# Nanobody substitutions at a polar site on a DhaL domain

The site on this bacterial DhaL domain-containing protein posed a problem of polar recognition. Its helices and loops presented histidines, asparagines and charged side chains, groups that give up their bound water at a cost unless a binder supplies well-placed partners. All structures and binding effects described here were predicted by computation, not measured.

Target sequence: MQRDLSSIFNAVGEALRQNRDLFNQADPVNRNHGDHMVQVFELAARAADEKRDASVAEAMEYGAHLLDMQADNGSAQMYAHGLGQLARQLRRYDLTLDDLLLYVQGALSKDKDSGAGDLSVLNQPASGRPLEPGASSGDVLKALMNGLAGWGQIESGQVPTDNPLDMGALFEFGMAYIQAKQRGGSRIEILADAAASVSPLSKTPHRYLSGKLAIQALLTAMQGTSTGLLA

Starting nanobody (VHH): QVQLVESGGGLVQAGGSLRLSCAASGFDSNVWRMEWYRQAPGKEREGVAAMSNSGHGTRYADSVKGRFTISRDNAKNTVYLQMNSLKPEDTAVYYCNVKAEDDGDDAVDYWGQGTQVTVSA

This is the structural model for those sequences.
Amino acid sequence: MQRDLSSIFNAVGEALRQNRDLFNQADPVNRNHGDHMVQVFELAARAADEKRDASVAEAMEYGAHLLDMQADNGSAQMYAHGLGQLARQLRRYDLTLDDLLLYVQGALSKDKDSGAGDLSVLNQPASGRPLEPGASSGDVLKALMNGLAGWGQIESGQVPTDNPLDMGALFEFGMAYIQAKQRGGSRIEILADAAASVSPLSKTPHRYLSGKLAIQALLTAMQGTSTGLLA
Amino acid sequence: QVQLVESGGGLVQAGGSLRLSCAASGFDSNVWRMEWYRQAPGKEREGVAAMSNSGHGTRYADSVKGRFTISRDNAKNTVYLQMNSLKPEDTAVYYCNVKAEDDGDDAVDYWGQGTQVTVSA
């Protein structure tokens, strides 16, 4: 069984397609946001397929490049920035798709309350070493959180740093998580809401709405995807 | 208001080099891409080089790959086109273009006035 980033992005695209008209209607200016969101993940899936023999970081870098250079819409620009920052962090920690899948599947387990909740590991220096069982969840979490924070720097016009995460960013995510938990829902819904809330997606209501769904679909697809260890 | 001012054009002999500059003003943080286009007499305007504002890469027309380099100085809010090994076929008016987000989710193009590049045999 081939692990497949393209299949994950296609699943997100299908969820967006099922809600295309909702997102178009939420767009107060052009009424085409849903169309653009579908295009974003179709293009990301194509990029991942073309780079199926490359690292996940390289595939995401290529996806960011295609979105940034070939799609002339604001949603494509935002997600190019997000994918690019994530790819940078995955390369920095030498993470594979299996590393991400194992982390996400573990974080979404009902028996683990330590999903996004143990943020103390984010203050430790980057190890620069390959992920290992038991020790690797901190590096994956740090990569994800640094990717999110770096995305915020780029969207605000700042030059991204290698370690953009600070105590303010940790506090913002913690508060977003608590607020999302109060609204209820599954763990996937809570995590997607928290991530969207602290990302640049939250600055625009229709991008916040579509971003929550995209992250929910992403986490759902990753939860159900077989890892190389389980194949 | 957004303004783009190109400079650095001129007359040069084949094999020579020029560096074009495009000074940008009036932009906020919603700029997506900065590009160079050219239009030779009697021809359609064509893309030459592009650089994303996010840093996710560059793009070059096949006819200029290896000879032209696009770069940016964020401190001066200026994009450059270094043109080396110039050929008579590179003779054109060169335009700076910036793609930025409109009030919604679509692109708006801003164009400079153009600068003439003439490459003599």

Numbering is sequential along each chain and follows no antibody scheme.

In the starting complex, CDR1 laid W32 against target D72, N73, G74 and Q77, and formed a salt bridge from R33 to target D72. CDR2 met the helical surface around target D68, M69 and H81, while CDR3 placed D105 among target H36, G74, S75 and R207. Each design was compared with its parent, the best design up to that point.

## 1. G104→S

G104→S left predicted affinity about the same. This CDR3 glycine had only grazed target V29, N30 and R207, whereas serine rested against V29 and hydrogen-bonded to N30. An added bond at a polar loop may merely replace one to water. The substitution was not kept.

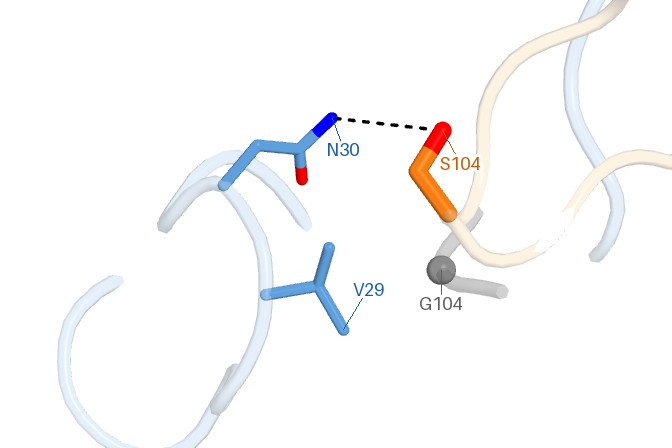
G104→S beside target V29 and N30, with the old residue gray, the new side chain orange and target residues blue. The close-ups each come from a single predicted structure, whose polar contacts are dashed; a bond that most other predictions lack is treated as absent in the text.

## 2. S52→R/S54→P/D105→S/D106→N

S52→R/S54→P/D105→S/D106→N made binding far less likely, by the model, and was dropped. No reliable pose emerged. In the parent, both CDR2 serines had hydrogen-bonded to target D68, and binder D105 had formed a salt bridge with target R207. Disturbing both patches could explain the loss, but no single substitution could be blamed.

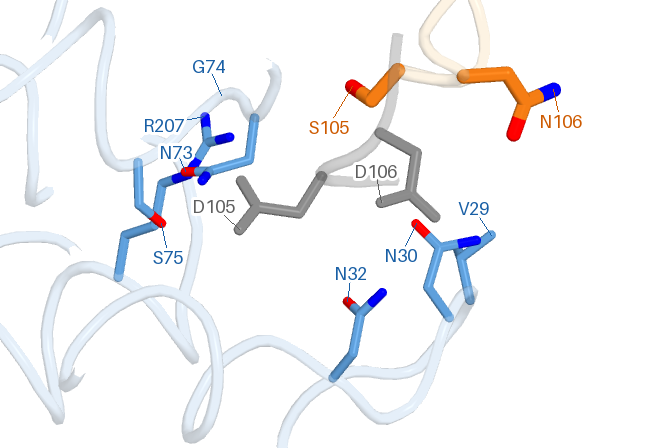
D105→S/D106→N, laid onto the parent's pose, near target N30, N32, G74, S75 and R207.

## 3. D102→N

With D102→N, predicted affinity hardly moved, and the parent stayed. The CDR3 aspartate had only brushed target N30, and asparagine found no lasting partner, although the backbone of binder G104 gained a hydrogen bond to N30. This negative charge appeared dispensable.

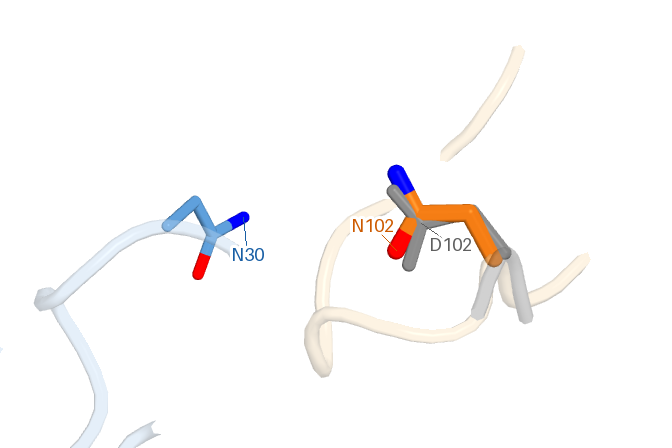
D102→N shown with target N30.

## 4. E101→F

E101→F was predicted neither to stabilize nor to destabilize the complex appreciably, and was not retained. The CDR3 glutamate had lain at the edge of target R207. Phenylalanine instead settled against target D72, N73, G74 and Q77 in a shifted pose, while binder W32 lost its contacts with D72, N73 and G74. One aromatic ring seemed simply to have displaced another.

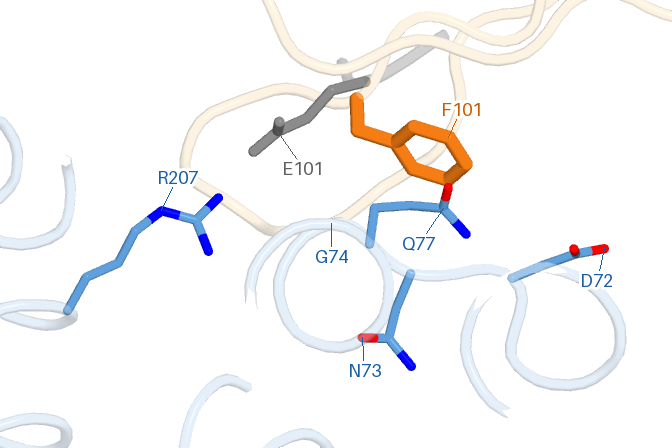
E101→F with target D72, N73, G74, Q77 and R207.

## 5. S54→R

Predicted affinity increased with S54→R. This CDR2 position gave up its hydrogen bond to target D68 but stayed against target H81, now also hydrogen-bonding to it and forming a salt bridge with target E155. Arginine's reach and charge probably more than repaid the lost bond. This design became the parent.

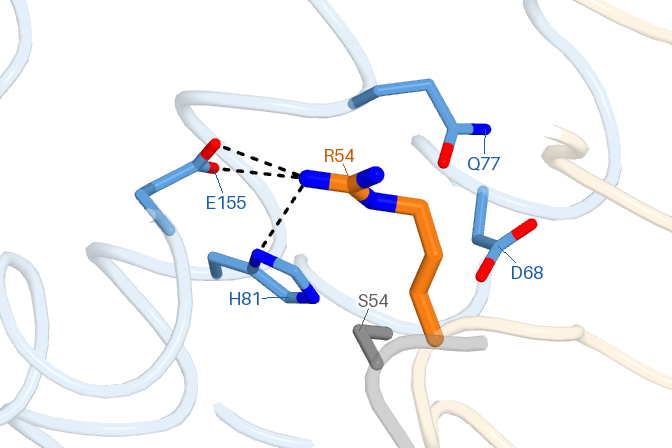
S54→R among target D68, Q77, H81 and E155.

## 6. D105→Y/D106→S

D105→Y/D106→S sharply decreased predicted affinity and was discarded. The model could not place the binder with confidence. In the parent, D105 had engaged target H36, G74, S75 and R207, and D106 had hydrogen-bonded to target N30, N32 and H36. A bulky tyrosine and a short serine were presumably poor replacements for carboxylates facing so many hydrogen-bond donors.

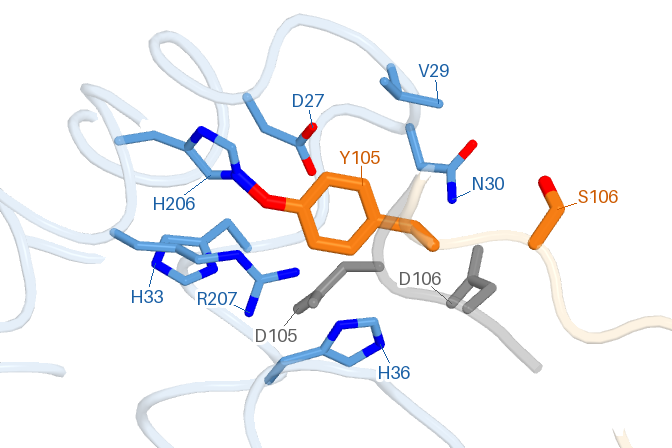
D105→Y/D106→S near target N30, H33, H36, H206 and R207.

## 7. A50→V/R54→L/K99→H/D106→K

By the model, A50→V/R54→L/K99→H/D106→K was much less likely to bind, so the parent stood. Without a dependable pose, only the old contacts offered clues. Leucine could not reproduce R54's polar bonds to target H81 and E155, and lysine reversed the charge facing target N30, N32 and H36. The other substitutions, beside target M69 and D72, may also have contributed.

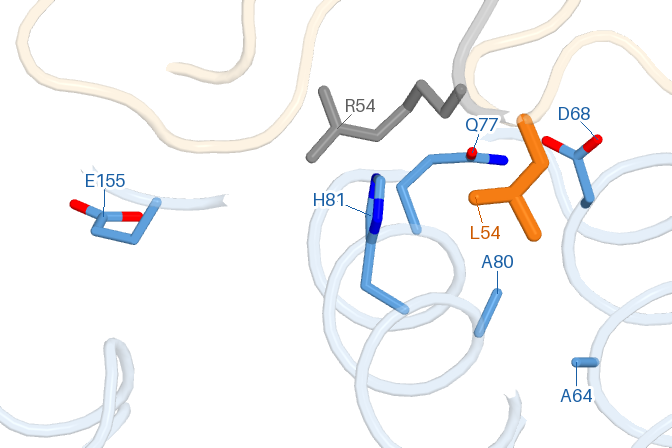
R54→L with target A64, D68, Q77, A80, H81 and E155.

## 8. S52→Y/E101→D/G104→W/A107→R

S52→Y/E101→D/G104→W/A107→R was predicted to destabilize the complex severely and went no further. Its binding geometry was uncertain. Large side chains replaced small ones beside target D68, V29 and D72, and the acid that now paired with target R207 was shortened. Crowding was a plausible cause, though its location could not be established.

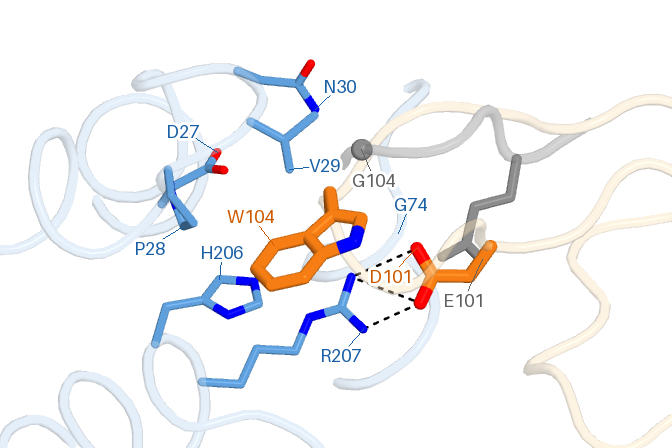
G104→W/E101→D near target V29, N30, H206 and R207.

## 9. D105→E/A107→K

D105→E/A107→K was predicted to stabilize the complex. Glutamate preserved the bonds to target H36, G74, S75 and R207 and added hydrogen bonds to target H33 and H206. Lysine lay against target D72 as alanine had, without a salt bridge. Meanwhile, binder R54 lost its polar bonds to target H81 and E155, and binder K99 left D72. The longer acid offered the likeliest explanation, but neither substitution was tested alone. Both joined R54 in the new parent.

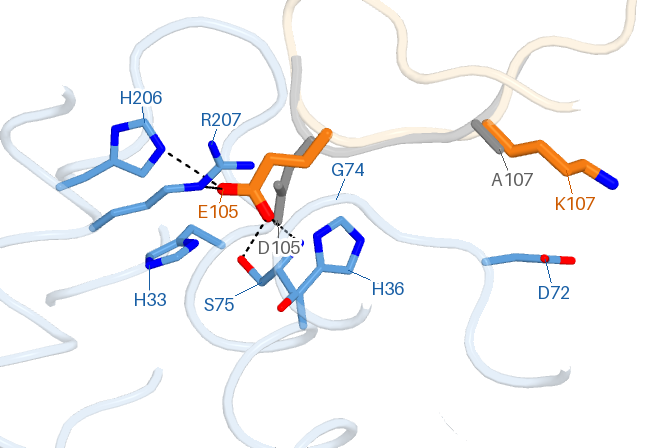
D105→E/A107→K among target H33, H36, D72, S75, H206 and R207.

## 10. S52→T

S52→T decreased predicted affinity and was set aside. Serine's hydrogen bond to target D68 gave way to simple contact with D68 and M69, and binder H56 lost touch with target A80. Threonine still carried a hydroxyl, but its extra methyl group may have kept it from pointing toward the carboxylate.

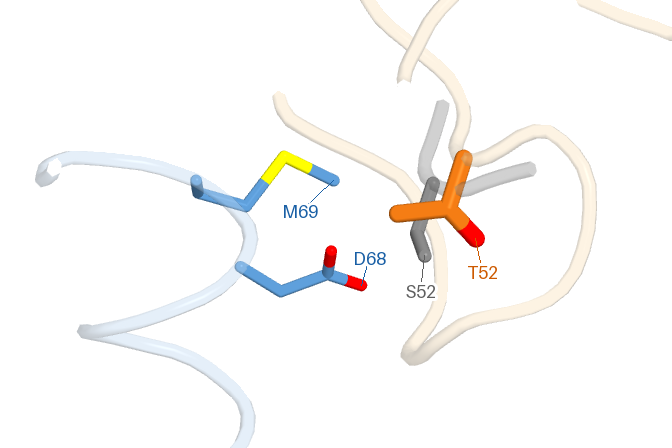
S52→T beside target D68 and M69.

## 11. D106→E

Predicted affinity decreased steeply with D106→E, leaving the parent in place. Glutamate kept the hydrogen bonds to target N30 and N32 and added one to H36, but no longer rested against N30. Over in CDR2, binder H56 lost contact with target A80 and H81. These modest changes did not clearly explain so large a loss.

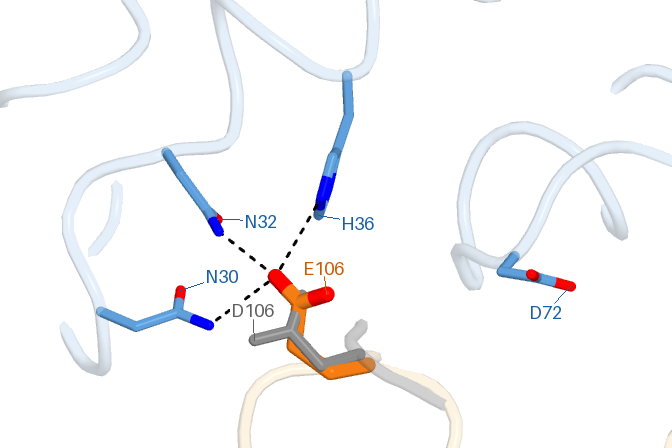
D106→E with target N30, N32, H36 and D72.

## 12. D102→R/D106→E

D102→R/D106→E was about as likely to bind as the parent, by the model, and was not adopted. Binder E106 hydrogen-bonded to target N30 and N32, as aspartate had, while R102 made no persistent contact. Comparison with design 11 suggested that D102→R offset the cost of D106→E, perhaps by changing the charge balance or shape of the acidic CDR3 loop.

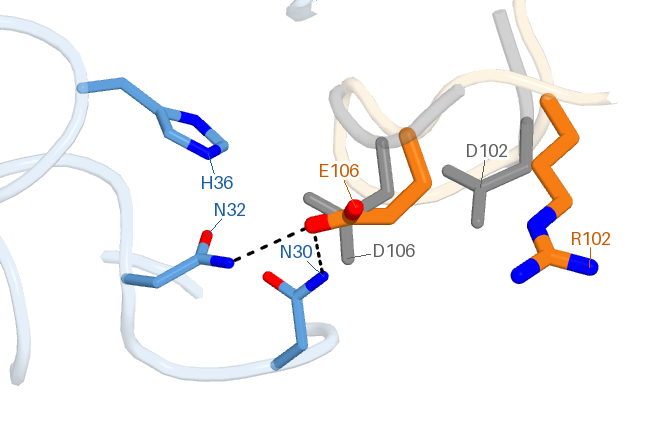
D102→R/D106→E near target N30, N32 and H36.

## 13. A50→L/R54→F

A50→L/R54→F was predicted to destabilize the complex greatly and was rejected. Leucine made fuller contact with target M69. Phenylalanine lay against target A64, A80, H81 and G84, giving up the hydrogen bond that arginine made in this parent to the backbone of target I154. Binder R33 also lost its salt bridge to target D72, and binder H56 its contacts with target A64 and H65. The added hydrophobic packing apparently did not repay these losses.

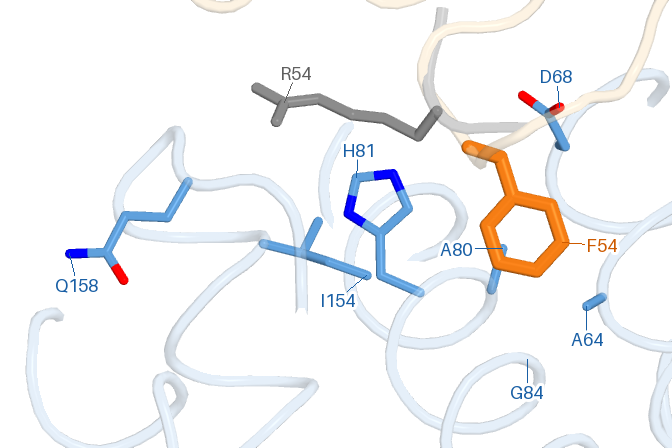
R54→F among target A64, A80, H81, G84 and I154.

## 14. R54→H/D102→N/E105→L/D106→S

The model rated R54→H/D102→N/E105→L/D106→S far less likely to bind, and the parent was kept. No trustworthy pose was found. Leucine could replace neither E105's side-chain hydrogen bonds nor its salt bridge to target R207. That was a plausible cause, although the binder residues facing target H81 and N32 had changed too.

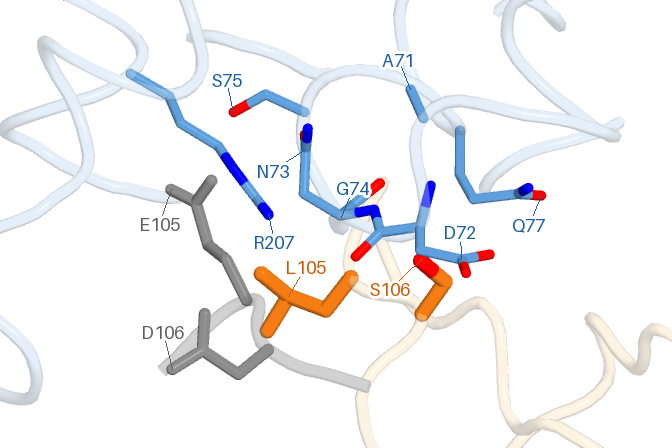
E105→L/D106→S, laid onto the parent's pose, near target D72, G74, S75 and R207.

## 15. E101→D/D102→S/G104→S/D106→Y

E101→D/D102→S/G104→S/D106→Y brought a large decrease in predicted affinity and was abandoned. The pose was unresolved even though binder E105 remained. G104→S had been tolerated in the starting design, so suspicion fell more on shortening the acid paired with target R207 or on introducing tyrosine beside target N30 and N32.

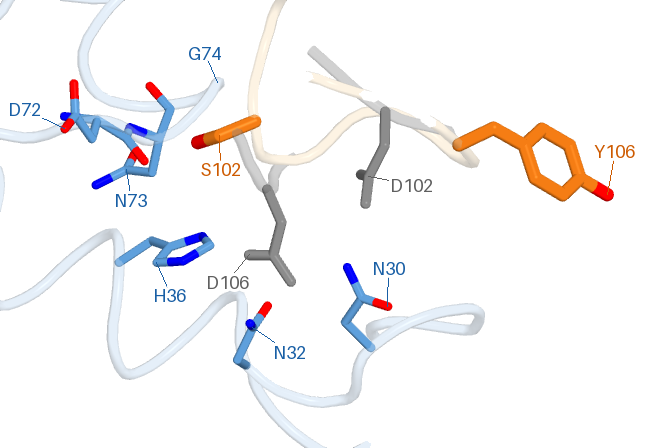
D106→Y/D102→S, laid onto the parent's pose, near target N30, N32, H36 and D72.

## 16. D28→T/D102→R/D106→E/V108→T

D28→T/D102→R/D106→E/V108→T increased predicted affinity and was carried forward. Binder E106 kept the hydrogen bonds to target N30 and N32, and E105 gained packing against target S75. Binder T28, R102 and T108 had no stable target contacts. Only D28→T in CDR1 and V108→T in CDR3 distinguished this design from design 12, suggesting an indirect benefit from one or both that the contacts left unexplained.

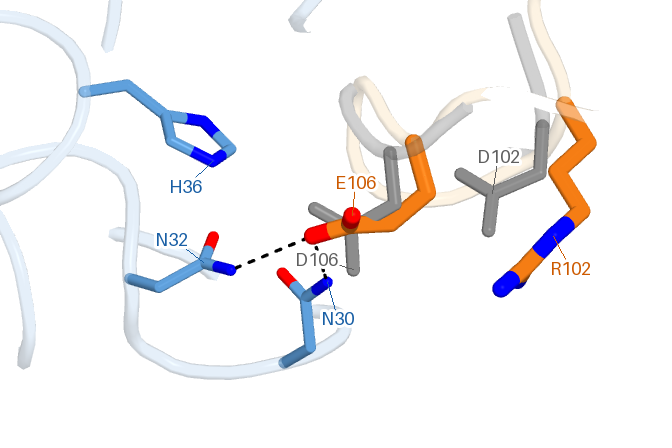
D102→R/D106→E shown with target N30, N32 and H36.

## The final design and what the target favored

Design 16 was the best overall, with a confidently modelled interface and far higher predicted affinity than the start. It carried D28→T/S54→R/D102→R/D105→E/D106→E/A107→K/V108→T.

Final sequence: QVQLVESGGGLVQAGGSLRLSCAASGFTSNVWRMEWYRQAPGKEREGVAAMSNRGHGTRYADSVKGRFTISRDNAKNTVYLQMNSLKPEDTAVYYCNVKAERDGEEKTDYWGQGTQVTVSA

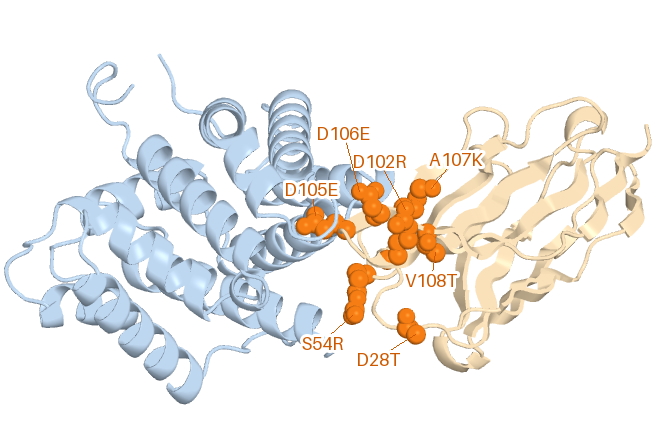
The final complex, with the target pale blue, the binder pale orange and side chains that differ from the start as orange spheres.

The predictions favored a carboxylate at binder position 105, facing target H33, H36, S75 and R207, with glutamate preferred when introduced alongside K107. Flanking acids completed that patch: E101 paired with target R207, and position 106 bonded to target N30 and N32. Glutamate at 106 was tolerated only in designs that also carried R102.

In CDR2, the predictions favored a small hydroxyl, S52, for target D68 and a long arginine, R54, against target H81 and I154. Binder W32, R33, H56 and R59 contacted the target between A64 and H81 in both the starting and final complexes, but were never varied.

The model disfavored branching at position 52, larger hydrophobic residues at 50 and 54 together, and several bulky additions at once. Every design that removed the acid at 105 or 106 also fared much worse, though always with other substitutions present. Overall, predicted binding depended more on well-placed polar groups than on added contact.